Engineer: The target is a response regulatory domain-containing protein from Alphaproteobacteria.

Target sequence: MGQSKPIGSNTILIVEGEALVRFDMTAFFEERDWRVFEAEDADQAIEVLDQRTDIRVVLIDATVSGRMDGLKLAHYVRERFPPTLLFIVSGQAPVPQEALPQRATFLPKPFDLHRVMRQIEQSPVTP

Starting antibody Fv, numbered sequentially along each chain: VH: QVQLQQSGPRLVRPSQTLSLTCAISGDSLSKIVGGLSWIRQSPSRGLEWLGRTFPNAPGINDYAVSVKSRITVNPDTSRNQFTLQLNSVTPEDTALYYCARHVNDNNAFAIWGQGTLVTVSS VL: QSALTQPASVSGSPGQSITISCTGTSSDVGYYNSVSWYQQHPDKAPKVLLYDVSKRPSGVSSRFSGSKSGNTASLTISGLQAEDQADYHCSSDASPGTIVFGGGTKLTVL

Structure prediction before any mutation:
Amino acid sequence: MGQSKPIGSNTILIVEGEALVRFDMTAFFEERDWRVFEAEDADQAIEVLDQRTDIRVVLIDATVSGRMDGLKLAHYVRERFPPTLLFIVSGQAPVPQEALPQRATFLPKPFDLHRVMRQIEQSPVTP
Amino acid sequence: QVQLQQSGPRLVRPSQTLSLTCAISGDSLSKIVGGLSWIRQSPSRGLEWLGRTFPNAPGINDYAVSVKSRITVNPDTSRNQFTLQLNSVTPEDTALYYCARHVNDNNAFAIWGQGTLVTVSS
Amino acid sequence: QSALTQPASVSGSPGQSITISCTGTSSDVGYYNSVSWYQQHPDKAPKVLLYDVSKRPSGVSSRFSGSKSGNTASLTISGLQAEDQADYHCSSDASPGTIVFGGGTKLTVL
Repeated sequence: MGQSKPIGSNTILIVEGEALVRFDMTAFFEERDWRVFEAEDADQAIEVLDQRTDIRVVLIDATVSGRMDGLKLAHYVRERFPPTLLFIVSGQAPVPQEALPQRATFLPKPFDLHRVMRQIEQSPVTP
Repeated sequence: QVQLQQSGPRLVRPSQTLSLTCAISGDSLSKIVGGLSWIRQSPSRGLEWLGRTFPNAPGINDYAVSVKSRITVNPDTSRNQFTLQLNSVTPEDTALYYCARHVNDNNAFAIWGQGTLVTVSS
Repeated sequence: QSALTQPASVSGSPGQSITISCTGTSSDVGYYNSVSWYQQHPDKAPKVLLYDVSKRPSGVSSRFSGSKSGNTASLTISGLQAEDQADYHCSSDASPGTIVFGGGTKLTVL
């Protein structure tokens, strides 16, 4: 397989501009003993990623704004952090598969966070 | 067809700044979502990755530890190019310098410039 | 610090298969599945042959294949041809945002 091993720590970065949505996602993962980092735009997300090597999962709302949009941020994460599990979520029109980064999961809103967790748990920690 | 064309001086004196330019044709720098790198090659050290910029992720550059204190890589979208600046050069910086464009979503180097041999000498 | 370790040279005859190794550590080759291989003819820029251990870009012959076990990646060239005579370099991610190369292998086709 050409994909790097997933990072084993239960640490997630949630990139979501809407505070109530971000709070709900954070609560879900914290209740399950995950360490959660939050970002409301791409600039904050990059700042977190630059300071850490233990982020296993990155979940990005494609509509976040700033100096780059969420889709561009996802491509940056894919290239620079190959081990990460990458989820892209959107309440807007579906993102075409060819526009997504390699090995990213797209989820239309509304989505079930239990589905996200099951997919995380089913991802191998081996090569 | 995407091509990378390098330019810059071939002789630089010790303690000066080495500056190289890589011009991109066949694609727009503003549309490149991945990294653009500089790599050098010498008989004693082989290939050595120096650093990169992400033209569509402003403020994000990565540099090799060996040169981090002396290197800057900058995109220039108006001229469709990116540059290397390496400060305070010594003869150990004598090498064949390449620019390269990454494979999309990957750290592999898909497209390389032609190479520029830079000699650092008094 | 340490580049990835490659044999300095390998040789083979036309039609044979040869393998070039690239050995790193558990922090680079052993951790990342991001090994790439490059062919470099004299006075030419390197050309990518493989990335992500075994993925071939469009236009690269299926005679080139890659694998990895533990901390060692391998490039295999089957059906060796005269034009395969070149230098071969491996690379890997070493930590987030950094990339390291092997020392290179000179392939001679006898």

Analyst: All structures and binding effects here are computational predictions, not experimental measurements.

Engineer: The first step is heavy N56F, in CDR-H2. How does it fare?

Analyst: It is predicted to stabilize the complex greatly. The asparagine only grazes target M68 and K72, whereas the phenylalanine rests against both. A methionine and the hydrocarbon stem of a lysine make a plausible seat for an aromatic ring, which may explain the gain. Elsewhere, heavy R52 gains a salt bridge to target E79. This variant becomes the working design.

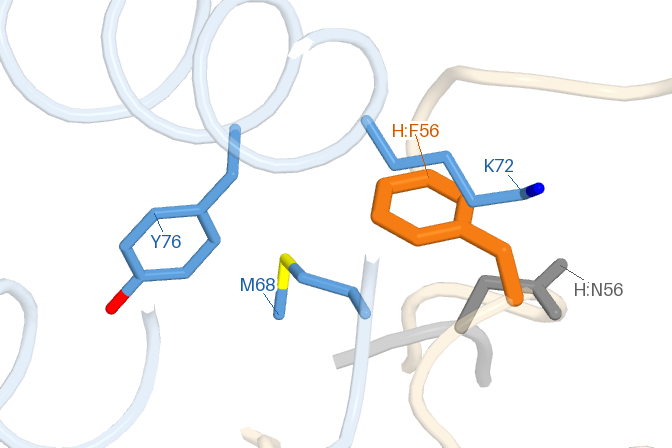
Heavy N56F beside target M68, K72 and Y76, with the old side chain in gray, the new one in orange and target residues in blue. Throughout, dashed lines are the polar contacts of just the one model drawn; only those that persist from model to model count as bonds in the text.

Engineer: What about heavy N106S, in CDR-H3?

Analyst: The change is predicted to be tolerated, with no real gain or loss. Asparagine and serine each make only glancing contact with target E79, so neither seems to contribute much. A few contacts rearrange elsewhere, and the working design keeps its asparagine.

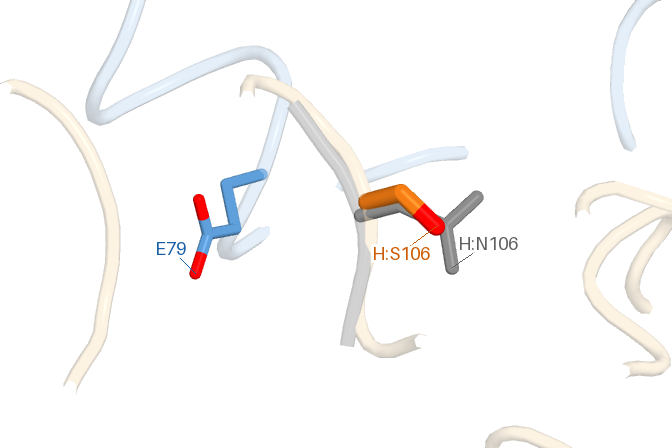
Heavy N106S beside target E79.

Engineer: And heavy D105M, next door?

Analyst: That comes out far behind in the prediction. The aspartate hydrogen-bonds to target H75 and the backbone of target Q102, while lying against target R78, P101 and Q102. With methionine, the antibody has no reliable placement, so its new contacts are unknown. Losing the carboxylate's hydrogen bonds is a likely cause, and the aspartate stays.

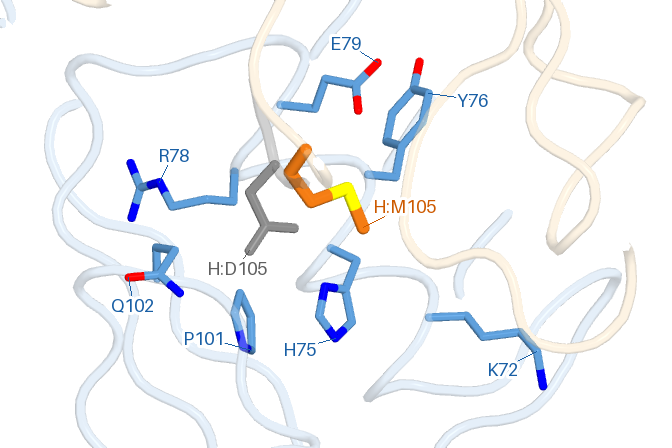
Heavy D105M laid onto the earlier design's pose, with target K72, H75, Y76, R78, E79, P101 and Q102.

Engineer: What does heavy N106Y do?

Analyst: It is predicted to be advantageous. Where asparagine merely brushes target E79, tyrosine lies against target Q102 and R103. Since the small serine makes no difference here, the benefit probably comes from a ring large enough to reach those long side chains. The tyrosine joins heavy F56 in the working design.

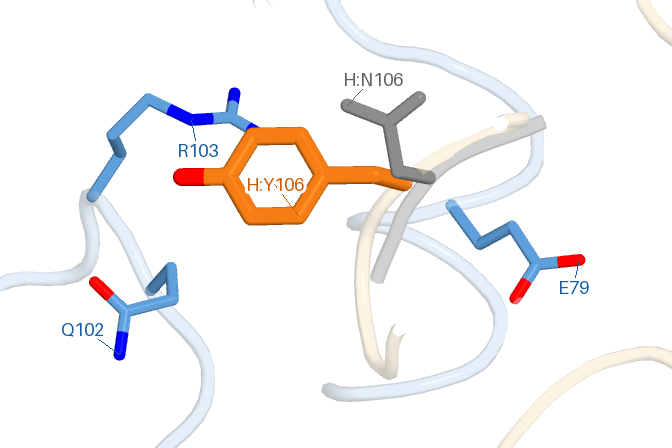
Heavy N106Y with target E79, Q102 and R103.

Engineer: Suppose the next step is heavy F56N.

Analyst: Returning to asparagine is predicted to destabilize the complex severely. In the working design, the phenylalanine sits against target M68, K72 and Y76, while asparagine scarcely reaches K72. Nearby, heavy I60 also loses contact with target R67. This supports the idea that the patch needs a large nonpolar partner, and the phenylalanine is kept.

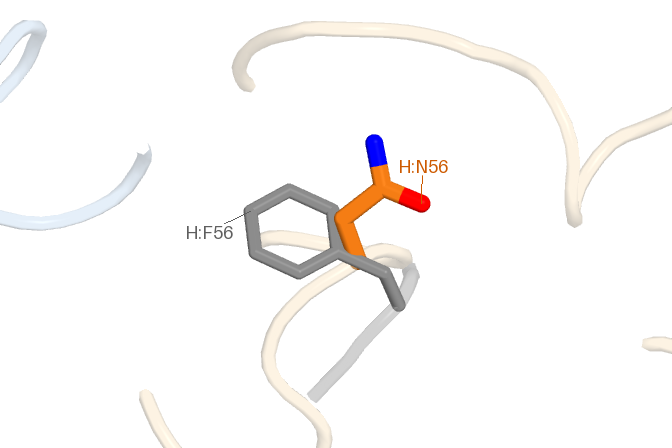
Heavy F56N, with the old binder laid onto the new pose.

Engineer: How does heavy F56T compare with the working design?

Analyst: It falls far behind in the prediction and is dropped. Threonine only skims target R67, M68 and K72. It does carry a methyl group, but that is apparently too little to replace a ring spanning target M68, K72 and Y76.

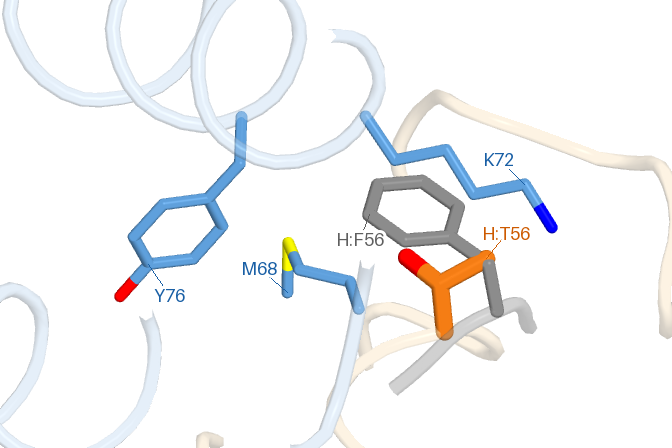
Heavy F56T with target M68, K72 and Y76.

Engineer: What happens with heavy H102K, in CDR-H3?

Analyst: This one is predicted to be very damaging. The histidine presses against target E79 and hydrogen-bonds to it, whereas lysine hardly meets it. Heavy D105 also loses its hold on target H75, R78 and P101, although the loop finds new hydrogen bonds to target E98 and Q102. A positive charge might seem a natural match for glutamate, but the histidine's shape and hydrogen-bond geometry appear to matter more. It remains in place.

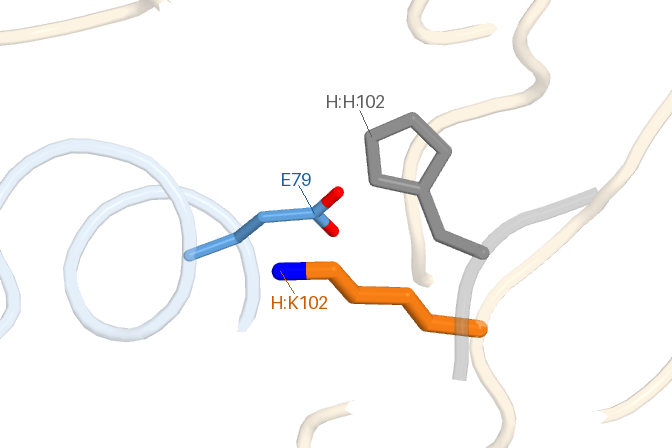
Heavy H102K beside target E79.

Engineer: And heavy N107D, in the same loop?

Analyst: It is predicted to destabilize the complex strongly. The asparagine hydrogen-bonds to the backbone of target E79. With aspartate the pose shifts, and the new side chain meets target Q102 and forms a salt bridge with target R103. Meanwhile, the hydrogen bonds from heavy H102 to target E79 and from heavy D105 to target H75 disappear. An amide can donate a hydrogen bond to a backbone carbonyl and a carboxylate cannot, which may be why the arrangement gives way. The change is not kept.

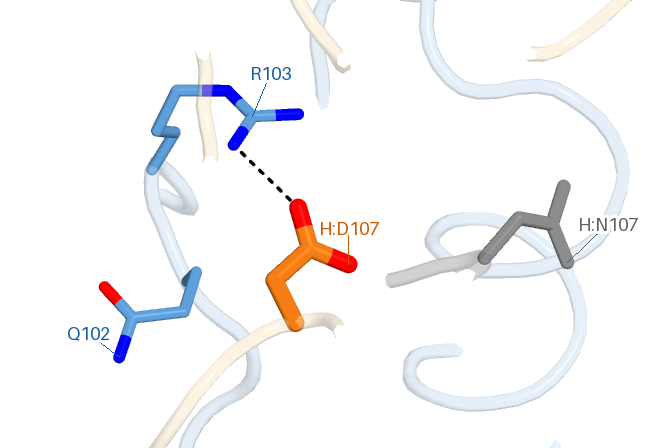
Heavy N107D with target Q102 and R103, the old binder laid onto the new pose.

Engineer: On the light chain, what comes of D93L in CDR-L3?

Analyst: Leucine comes out ahead in the prediction. The aspartate is only just in reach of target P82, while leucine settles against it. Proline's ring is nonpolar, so a hydrocarbon neighbor probably suits it better than a charged one. Light P96 also gains contact with target R80. The working design takes on light L93 alongside heavy F56 and Y106.

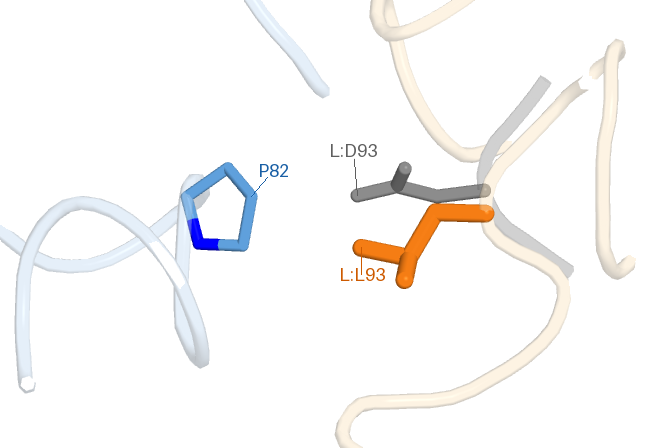
Light D93L beside target P82.

Engineer: How does heavy F56E turn out?

Analyst: It is predicted to be highly damaging. The ring that covers target M68, K72 and Y76 is gone, and no dependable pose emerges to show what glutamate does instead. Pairing with target K72 is conceivable, but asparagine, threonine and glutamate all trail phenylalanine, suggesting that nonpolar bulk is what counts. The working design is unchanged.

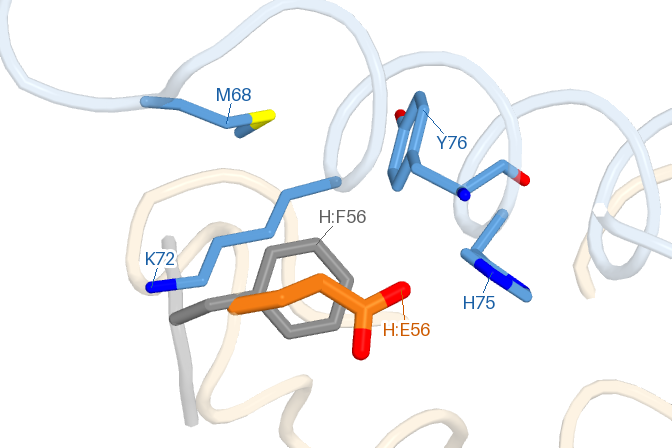
Heavy F56E laid onto the earlier design's pose, with target M68, K72, H75 and Y76.

Engineer: What about heavy F54S, also in CDR-H2?

Analyst: That comes out behind in the prediction. The phenylalanine leans on target Y76 and E79, while serine makes no lasting contact with the target. It is presumably too short to cover this face of the target helix, so the ring stays.

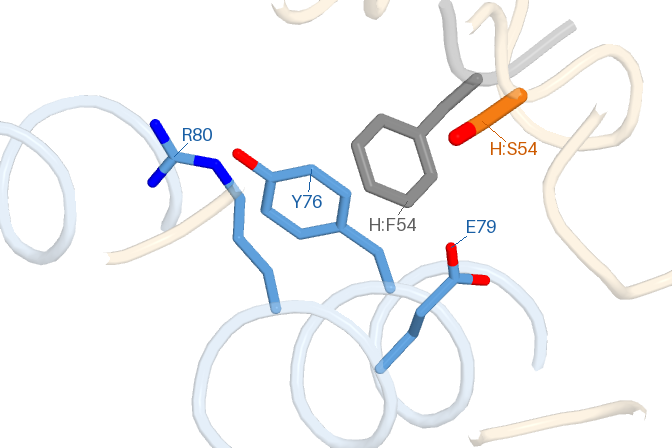
Heavy F54S with target Y76, E79 and R80.

Engineer: What is the effect of heavy N107L?

Analyst: Leucine is predicted to destabilize the complex markedly. It rests against target E79, but its side chain cannot make the asparagine's hydrogen bond to that residue's backbone. Light P96 also loses contact with target R80. Both leucine and aspartate lack a side-chain donor, which points to that hydrogen bond as the important feature. The asparagine is retained.

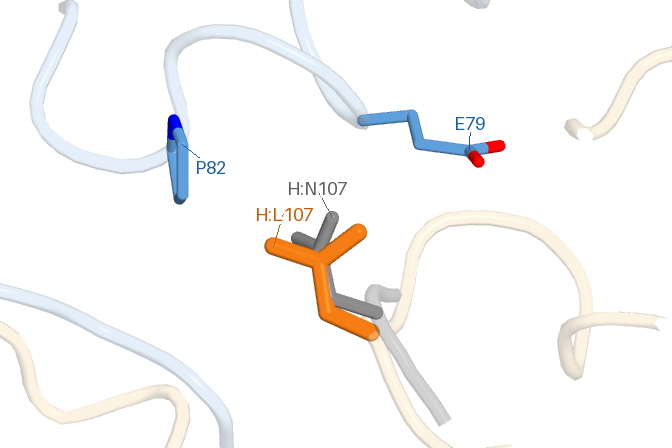
Heavy N107L with target E79 and P82.

Engineer: And light D52S, in CDR-L2?

Analyst: It comes out about level in the prediction. The aspartate grazes target G2, and serine forms a hydrogen bond to the G2 backbone. That bond brings no evident benefit, perhaps because the end of the target chain is flexible and exposed to water. The working design keeps the aspartate.

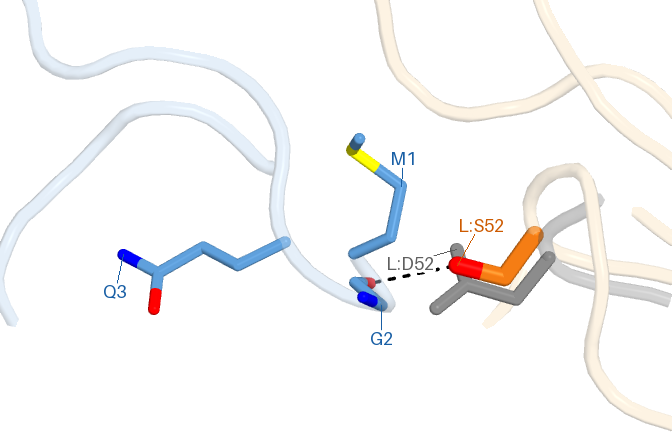
Light D52S with target M1, G2 and Q3.

Engineer: How does light Y31F, in CDR-L1, do?

Analyst: It is predicted to be tolerated, without any advantage. Both rings lie against target K5 and P83, and both residues make the same backbone-to-backbone hydrogen bond with K5. The hydroxyl therefore looks dispensable, though the tyrosine stays.

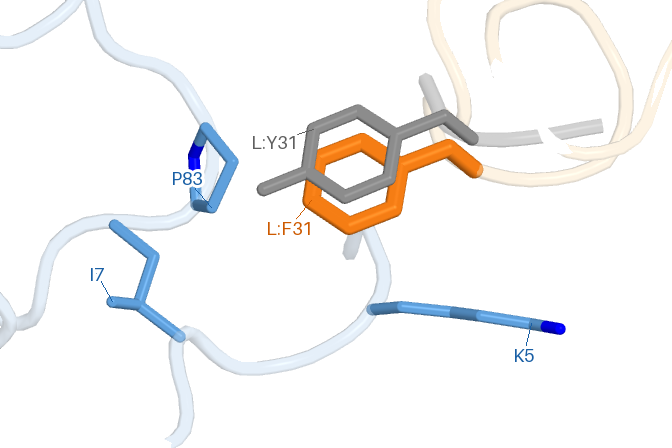
Light Y31F with target K5, I7 and P83.

Engineer: What about heavy S30W, in CDR-H1?

Analyst: The prediction is essentially neutral. Serine only brushes target K72, and tryptophan finds no consistent contact, while heavy I60 loses its contact with target I46. Extra bulk seems of little use without a surface to settle on, and the change is not carried forward.

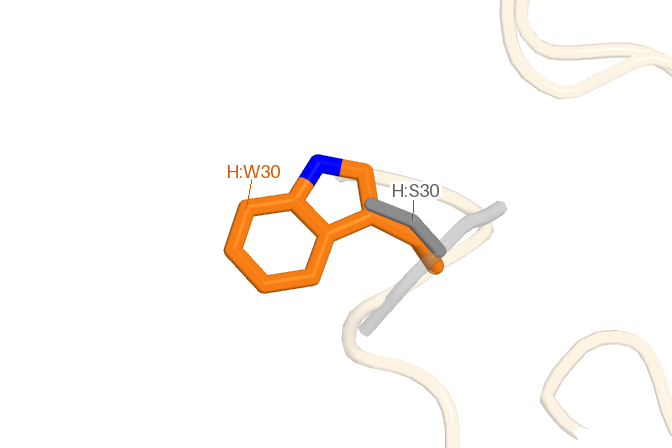
Close-up of heavy S30W.

Engineer: Which design is best overall?

Analyst: The working design with heavy N56F, heavy N106Y and light D93L. It comes out far ahead of the start in the prediction, and its interface is modelled with confidence.

Its sequence is: VH: QVQLQQSGPRLVRPSQTLSLTCAISGDSLSKIVGGLSWIRQSPSRGLEWLGRTFPFAPGINDYAVSVKSRITVNPDTSRNQFTLQLNSVTPEDTALYYCARHVNDYNAFAIWGQGTLVTVSS VL: QSALTQPASVSGSPGQSITISCTGTSSDVGYYNSVSWYQQHPDKAPKVLLYDVSKRPSGVSSRFSGSKSGNTASLTISGLQAEDQADYHCSSLASPGTIVFGGGTKLTVL

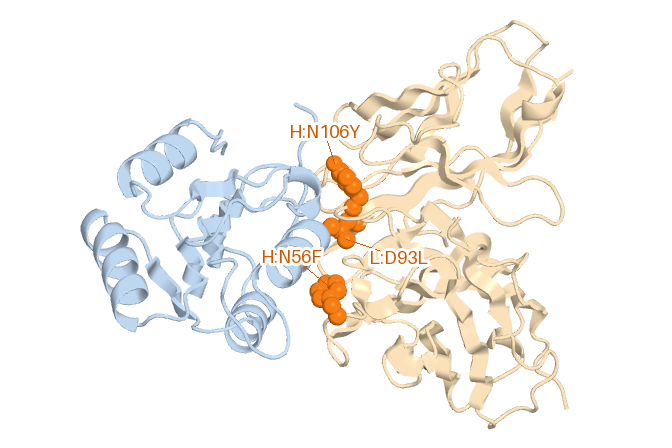
The whole final complex, with the target in pale blue, the binder in pale orange and the side chains that differ from the start as orange spheres.

Engineer: So what does this target want from a binder?

Analyst: The predictions favor a precise polar center with nonpolar contacts around it. At the center, heavy H102 and N107 hydrogen-bond to target E79, and heavy D105 to target H75 and Q102, so histidine, asparagine and aspartate are the side chains to keep. Salt bridges from heavy R52 to target E79 and from heavy D62 to target R80 accompany them, though no step tests these directly.

Around that center, the predictions favor aromatic rings at heavy 54 and 56 for the surface formed by target M68, K72, Y76 and E79. They also favor tyrosine at heavy 106 against target Q102, and a nonpolar side chain such as leucine at light 93 against target P82. Either tyrosine or phenylalanine serves at light 31, and the changes at light 52 and heavy 30 make little difference.

They disfavor small or polar replacements for the CDR-H2 rings, and trading the CDR-H3 hydrogen bonds for hydrophobic bulk or for a charge that merely looks complementary.